The target is a ferredoxin from the TACK group.

Target sequence: MLEKQFNPEMLYNRVVHFYIDKKGFSKDKANKIAQSVVQKEAIRRICKNEECKHFSHDHVRNAETCLVDNCGCNEFTK

Starting nanobody, numbered sequentially along the chain: QVQLQESGGGLVQPGGSLRLSCAASGSISIFLGMGWYRQTPGNQRELVATIYGDGSTKYADSLKGRFTISRENAENTVYLQMNSLKPEDTAIYYCKYIDMSLSSPVPTYWGQGTQVTVSS

Structure prediction before any mutation:
């Protein structure tokens, strides 16, 4: 089952709006939280193979061969 | 744009130690990681160590136990402590910065390199 493509801009904006609208945080505080959330999600999704560094959604079934052109990576590495 | 400044390289005797540092400056969007690579003439750059924003690290298997990467708290500076140096560690050491723009792919930035020479 394919994971939806990671969209850091969309995630960032959703987090900012949540903390402003639902939690009443200042724009600056909401921005800092959103940066931290997006950072954690990106680090979780980035392939740790040094020859790769593409996101998990660039890999077959989020785990196998990286589909980015000229990438030699055959397995997503956590 | 991110600029990287490496320092701490030089000449050292076998068995000695060096500490490399790399400071990142400029327009930084979202920090993902920083690391060190090394290169000898005629070869590709190879991983030495990477530290990610969550504190996790990755090392080249051959360097386990001798090299330690660390990050200064809340700063965009990383260090590579290199102990028990051997002549085979002689190389140009490059700092790598991994960043993410909210509207573009994951960019990678490289430093200019610092020479480490291990020789009697």
């Amino acid at each position: 089952m394919l994971e939806k493509q990671f969209n850091p801009e969309m995630l960032y904006n959703r987090v900012v709006h949540f903390y402003i609208d639902k939690k009443g945080f200042s724009k600056d505080k909401a921005n800092k939280i959103a940066q931290s959330v997006v950072q954690k999600e990106a680090i979780r999704r980035i392939c740790k193979n040094e020859e790769c560094k593409h996101f998990s959604h660039d890999h077959v079934r989020n785990a196998e061969t990286c589909l980015v052109d000229n990438c030699g990576c055959n397995e997503f590495t956590k | 744009q991110v600029q990287l400044q490496e320092s701490g390289g030089g000449l050292v005797q076998p068995g000695g130690s060096l500490r490399l540092s790399c400071a990142a400056s400029g327009s930084i969007s979202i920090f993902l990681g920083m690391g060190w690579y090394r290169q000898t003439p005629g070869n590709q750059r190879e991983l030495v160590a990477t530290i990610y924003g969550d504190g996790s690290t990755k090392y080249a298997d051959s360097l386990k136990g001798r090299f330690t990467i660390s990050r200064e708290n809340a700063e965009n500076t990383v260090y590579l402590q290199m102990n028990s140096l051997k002549p085979e560690d002689t190389a140009i050491y490059y700092c790598k910065y991994i960043d993410m723009s909210l509207s573009s792919p994951v960019p990678t930035y490289w430093g200019q390199g610092t020479q480490v020479t291990v020789s009697s």

All structures and outcomes here are computed, and every statement about binding is a prediction drawn from a modelled interface, not a measurement.

The first variant changes the binder's Leu32 to Pro in CDR1, Asp54 to Val in CDR2 and Leu102 to Tyr in CDR3. The starting design, the initial incumbent, has no reliable placement on the target, so these residues have no assignable contacts. The variant underperforms in silico. It too lacks a dependable pose, leaving the cause unknown.

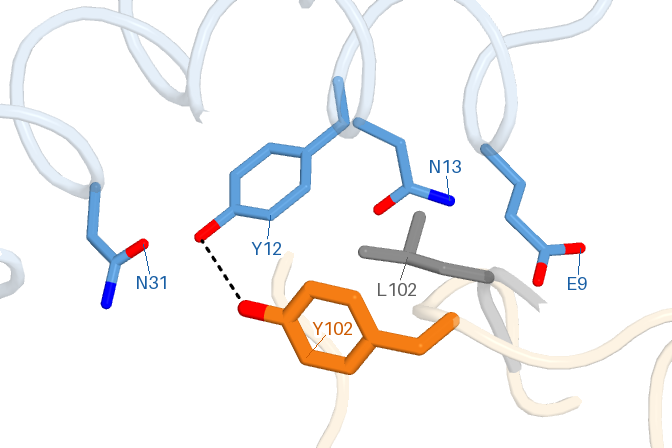
Leu102 to Tyr near target Glu9 and Tyr12, with the old binder overlaid on the new pose (old side chain gray, new orange, target residues blue). In every panel, a dashed line is a polar contact in that particular model; the text counts only contacts that most of the models share.

The binder's Ile30, in CDR1 and without known partners, is changed to Val. Removing this one methyl group is predicted to be harmful. The complex stays uncertain, so no lost contact can be blamed.

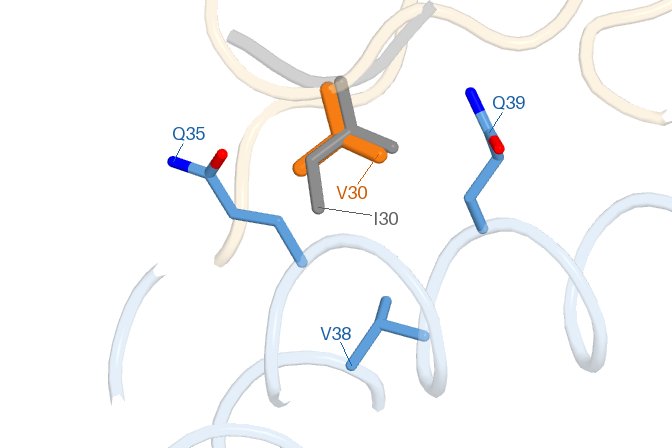
Ile30 to Val, with target Gln35, Val38 and Gln39.

Next come the binder edits Tyr52 to Phe and Gly53 to Arg in CDR2, and Val106 to Thr in CDR3, all at sites with undefined contacts. The set underperforms in silico, and no trustworthy pose emerges to explain why.

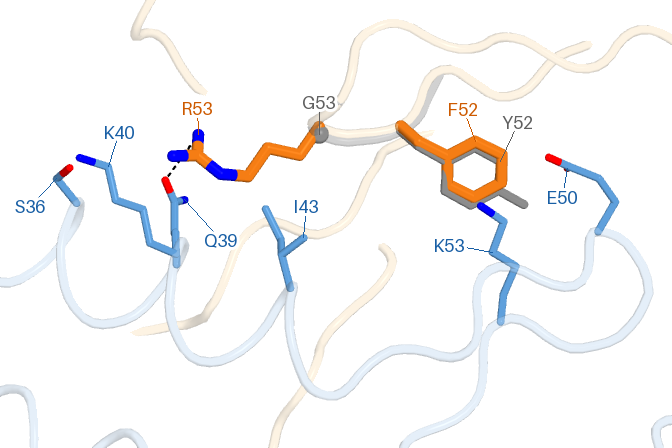
Tyr52 to Phe and Gly53 to Arg near target Gln39, Ile43 and Lys53, with the old binder overlaid on the new pose.

Another variant changes the binder's still unplaced Ile30 to Tyr. The aromatic ring is predicted to be harmful. Both a smaller and a larger side chain thus trail Ile in this background, though neither yields interpretable contacts.

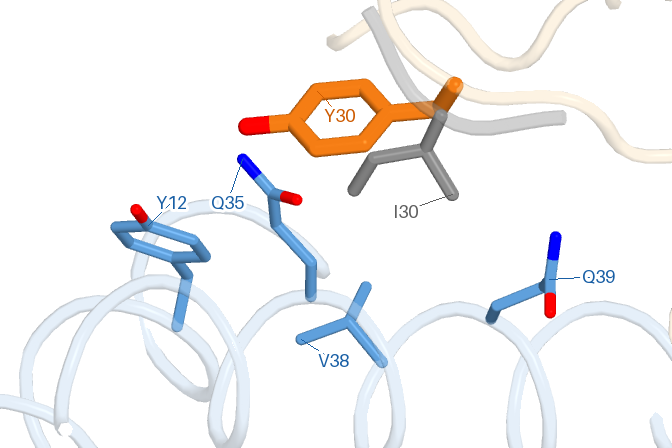
Ile30 to Tyr, with target Tyr12, Gln35, Val38 and Gln39.

Phe31 to Gln in the binder's CDR1 is combined with Met100 to His and Ser103 to Asn in CDR3, where partners are likewise unknown. The variant underperforms in silico and remains unreliably docked. Making two hydrophobic sites polar may cost packing, but this is conjecture.

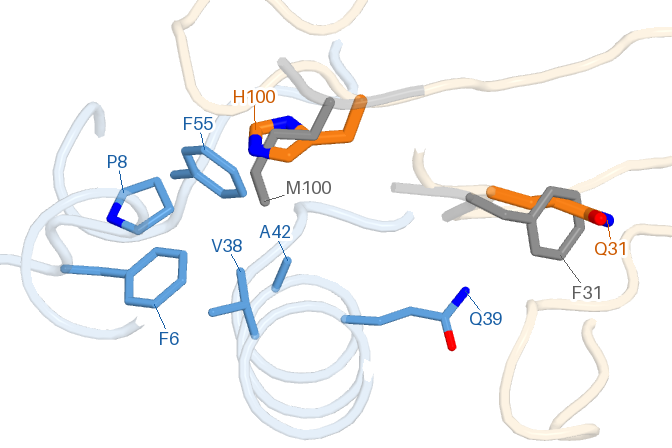
Met100 to His and Phe31 to Gln, with target Pro8, Val38, Gln39 and Phe55.

The binder then takes Leu32 to Ile, Gly53 to Asn and Leu102 to Phe, one edit per CDR, with no established contacts to lose. Together they are predicted to be harmful. The placement is again too uncertain to suggest a reason.

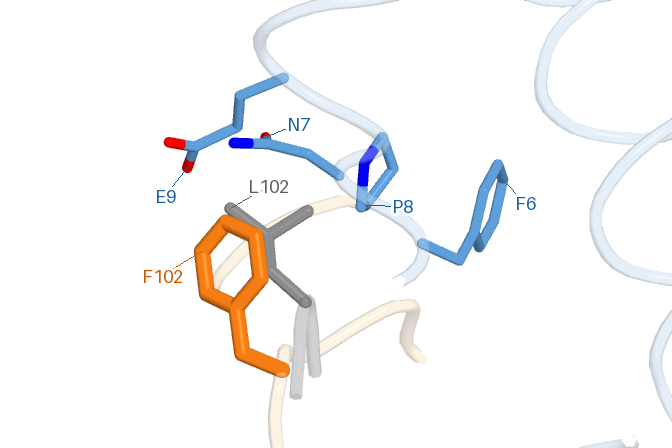
Leu102 to Phe near target Phe6, Pro8 and Glu9, with the old binder overlaid on the new pose.

The binder's Met100, its surroundings unresolved, is changed to Val. The shorter, branched side chain underperforms in silico. Reach may matter here, although no credible pose confirms it.

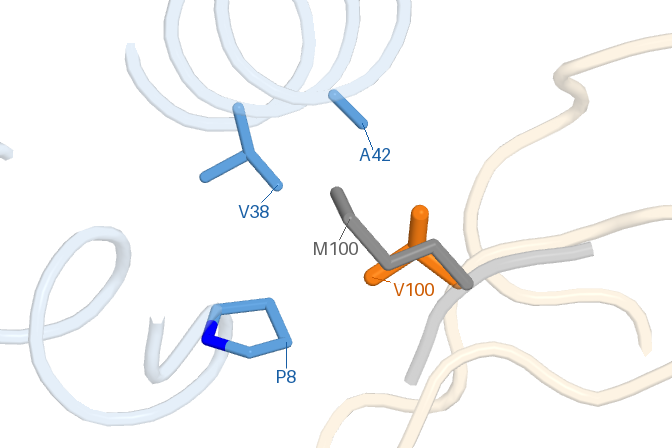
Met100 to Val near target Pro8, Val38 and Ala42, with the old binder overlaid on the new pose.

The next variant changes the binder's Ser29 to Gly in CDR1, Lys58 to Arg in CDR2 and Ser103 to Arg in CDR3, none of which has a defined partner. The combination is predicted to be helpful and becomes the incumbent. A credible pose now appears. Arg103 lies against target Glu9, in a helix, and forms a salt bridge with it. Arg58 rests on target Lys48 and hydrogen-bonds to the backbone of target Lys78, while Gly29 makes no lasting contact. The long arginines plausibly anchor the binder at separate points, but no edit is isolated.

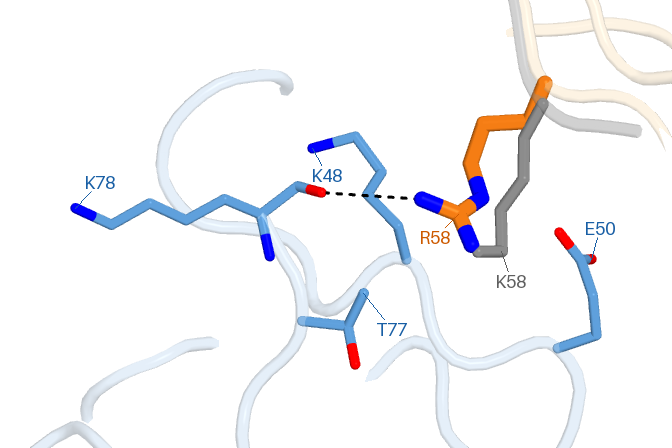
Lys58 to Arg, with target Lys48, Glu50, Thr77 and Lys78.

The binder next receives Phe31 to Leu, Tyr52 to Phe and Arg103 to Asn. In the incumbent, the Phe31 backbone hydrogen-bonds to target Gln39, Tyr52 lies against target Ile43 and Lys48 and hydrogen-bonds to target Lys53, and Arg103 pairs with target Glu9. The variant underperforms in silico. Its pose becomes uncertain, possibly because Phe lacks the hydroxyl and Asn the charge that supported two polar links.

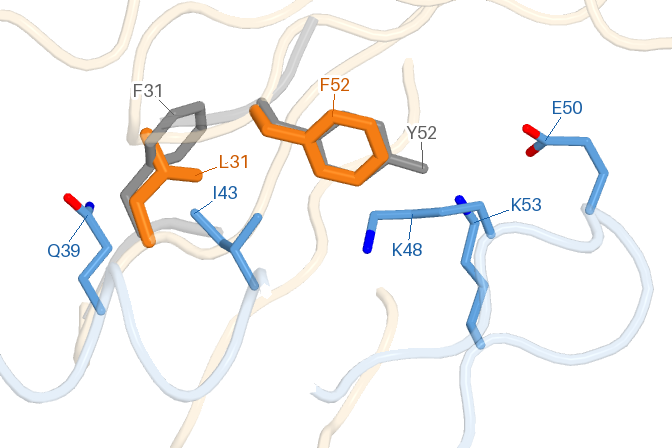
Tyr52 to Phe and Phe31 to Leu, with target Gln39, Ile43, Lys48 and Lys53.

Gly53 to Pro accompanies Lys96 to Ile and Met100 to Phe, both in the binder's CDR3. Gly53 grazes target Gln39 and Ile43, Lys96 grazes target Glu50 and Lys53, and Met100 sits against target Pro8 and Phe55. These edits are predicted to be harmful, and the binder loses its defined placement. Proline might strain CDR2, but the three effects cannot be separated.

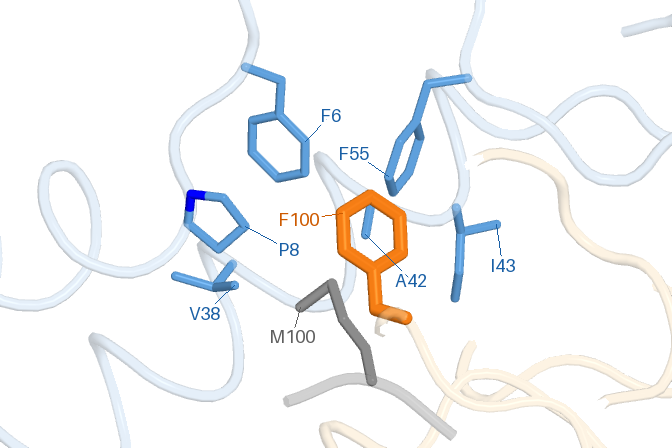
Met100 to Phe near target Pro8, Val38 and Phe55, with the variant overlaid on the earlier pose.

One variant makes three edits in the binder's CDR3: Lys96 to Arg, Ile98 to Leu and Pro107 to Arg. Lys96 only brushes target Glu50 and Lys53, Ile98 leans on that same lysine, and Pro107 has no persistent partner. The variant outperforms the incumbent in silico and replaces it. Arg96 forms a salt bridge with target Glu50, despite approaching the like-charged Lys53. Leu98 keeps the lysine contact and Arg107 remains free, so the new bridge is the most visible candidate for the gain.

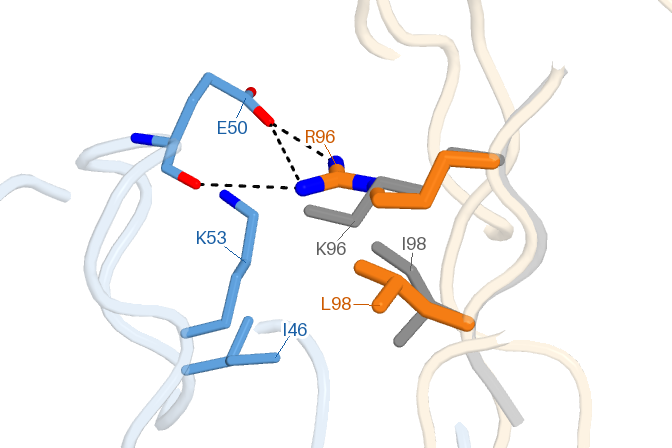
Lys96 to Arg and Ile98 to Leu, with target Ile46, Glu50 and Lys53.

The binder's Leu32 to Lys, Thr50 to Val in CDR2 and Leu98 to Trp follow. Leu32 lightly touches target Gln39, Ala42, Ile43 and Ile46, Thr50 skims target Glu50, and Leu98 lies along target Lys53. The set is predicted to be severely harmful. No dependable pose survives. A charge facing a largely hydrophobic patch, or a bulky indole crowding the lysine, could each be responsible.

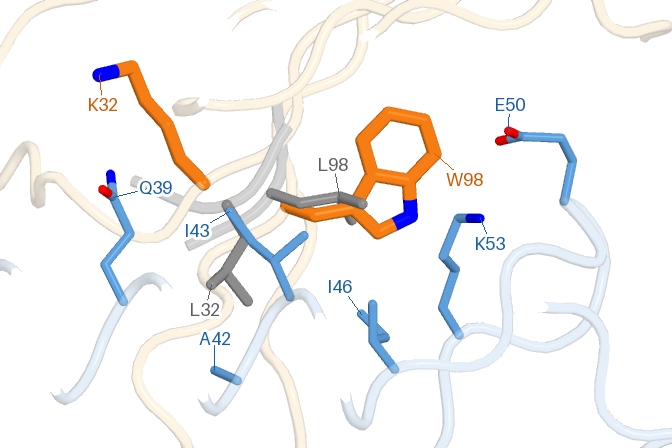
Leu32 to Lys and Leu98 to Trp near target Ala42, Ile46 and Lys53, with the variant overlaid on the earlier pose.

Ile30 to Val returns, now with the binder edits Thr50 to Glu and Arg96 to Phe. Ile30 covers target Gln35, Val38 and Gln39, Thr50 skims target Glu50, and Arg96 bridges to it. The combination is predicted to be harmless, with no real gain, and the incumbent stays. Val30 keeps only target Gln39 and Phe96 has no stable partner. However, the binder's new Glu50 forms a salt bridge with target Lys53, and Leu32 settles on target Ile46. One ion pair may simply substitute for another.

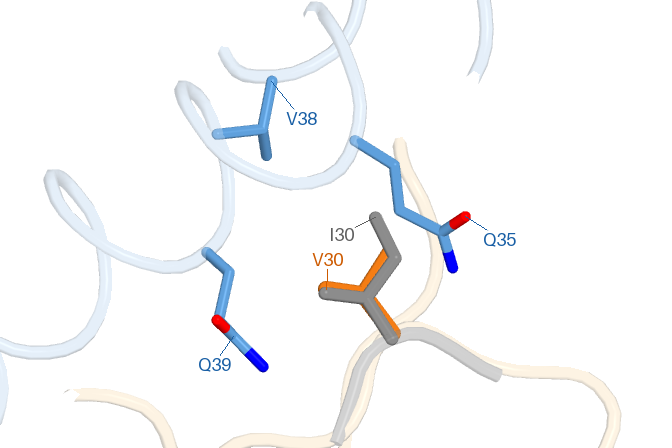
Ile30 to Val, with target Gln35, Val38 and Gln39.

A further variant changes the binder's Leu32 to Ile, Tyr52 to Arg and Arg103 to Thr. Leu32 has only glancing contacts, Tyr52 packs against target Ile43 and Lys48 and hydrogen-bonds to target Glu50 and Lys53, and Arg103 pairs with target Glu9. The variant underperforms in silico. Ile32 gains packing on target Ile46, but Arg52 gives up the hydrogen bonds and brings positive charge near target Lys53, while Thr103 hardly reaches Glu9. The polar losses probably outweigh the added packing.

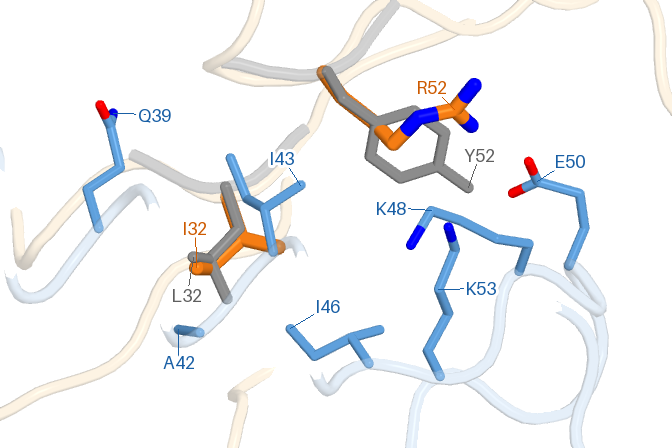
Tyr52 to Arg and Leu32 to Ile, with target Ile43, Ile46, Glu50 and Lys53.

The binder's Arg58, which rests on target Lys48 and hydrogen-bonds to its backbone, is changed to Asp. This charge reversal is predicted to be helpful and is carried forward. Asp58 itself offers no explanation, since it merely sits near the like-charged target Glu50. Elsewhere, some contacts are lost, but Leu32 now packs against target Ile46 and Phe55, Tyr52 shifts from target Lys48 to Ile46, and Arg96 no longer brings its charge close to target Lys53. The benefit may come from this reseating.

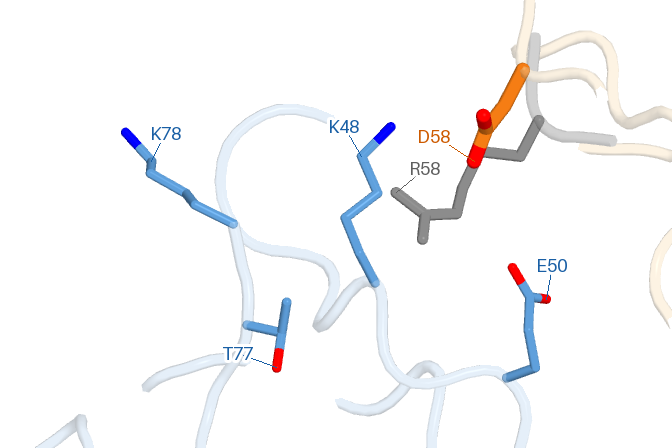
Arg58 to Asp, with target Lys48, Glu50, Thr77 and Lys78.

The binder next takes Phe31 to Trp, Gly53 to Tyr and Met100 to Phe. Phe31 bonds through its backbone to target Gln39, Gly53 scarcely meets target Gln39 and Ile43, and Met100 contacts target Pro8, Val38 and Phe55. This variant outperforms in silico and becomes the incumbent. Trp31 keeps the backbone bond. Tyr53 lies along the target helix at Gln39, Lys40 and Ile43, hydrogen-bonding to Ser36 and Gln39, and Phe100 adds target Ala42 to its patch. The rings probably fill underused space, though the credit is shared and Phe100 also appeared in a losing combination.

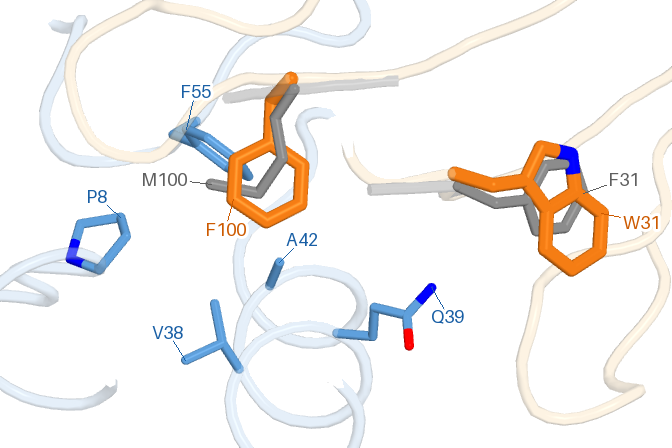
Met100 to Phe and Phe31 to Trp, with target Pro8, Val38, Gln39, Ala42 and Phe55.

Another variant changes the binder's Arg96 to Glu, Pro105 to Leu and Val106 to Ile, all in CDR3. Arg96 now hydrogen-bonds to the backbone of target Glu50 and rests on target Lys53, Pro105 touches target Val68, and Val106 lies against target Lys53, His54 and Phe55. The variant underperforms in silico by a wide margin. Glu96 forms a salt bridge with target Lys53, and the binder's Tyr37 and Thr50 also bond to that lysine. Yet Leu105 loses target Val68, Ile106 loses target Lys53, and the unedited Arg103 parts from target Glu9. Removing the proline may reshape the loop, at a cost the new bonds cannot repay.

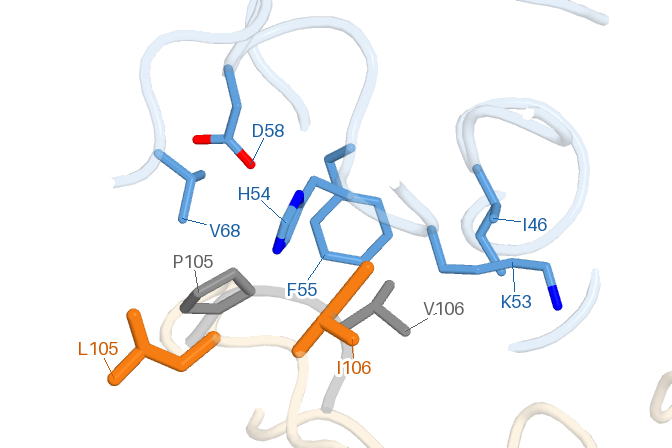
Val106 to Ile and Pro105 to Leu, with target Lys53, His54, Phe55 and Val68.

The best design overall carries Gly29, Trp31, Tyr53, Asp58, Arg96, Leu98, Phe100, Arg103 and Arg107. It far outperforms the starting nanobody in silico, although its modelled interface is only moderately certain.

Final sequence: QVQLQESGGGLVQPGGSLRLSCAASGSIGIWLGMGWYRQTPGNQRELVATIYYDGSTDYADSLKGRFTISRENAENTVYLQMNSLKPEDTAIYYCRYLDFSLRSPVRTYWGQGTQVTVSS

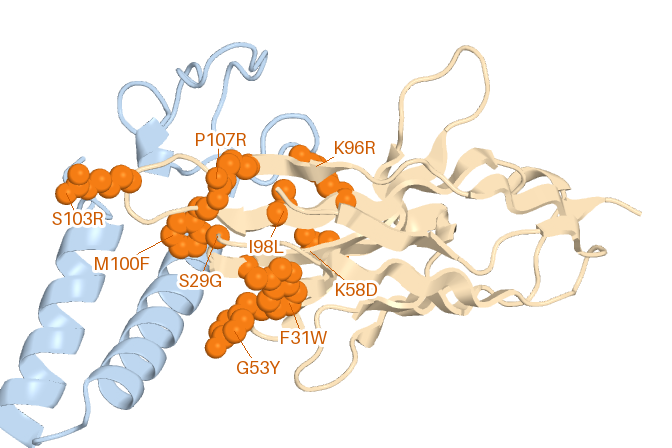
The final complex, with the target pale blue, the binder pale orange and side chains differing from the start as orange spheres.

The predictions favor a hydrophobic center flanked by polar anchors. The target's Pro8, Val38, Ala42, Ile46 and Phe55 take nonpolar side chains, supplied by the binder's Leu32 and Phe100. The target helix from Gln35 to Ile43 suits Ile30 and tyrosines at binder positions 52 and 53, which combine packing with hydrogen bonding. Target Glu9 favors a long cation at binder position 103. The target loop bearing Glu50 and Lys53 is met by Arg96, Leu98 and framework Tyr37, though it tolerates another charge pairing. Binder Pro105 and Val106 cover target Val68, His54 and Phe55, and Asp is preferred to Arg at binder position 58.

Replacing the binder's Tyr52, Arg103 or Pro105, or introducing Lys32 or Trp98, appears best avoided, with the caution that each was tested only alongside other edits. A new salt bridge does not ensure a predicted gain when established contacts are lost with it.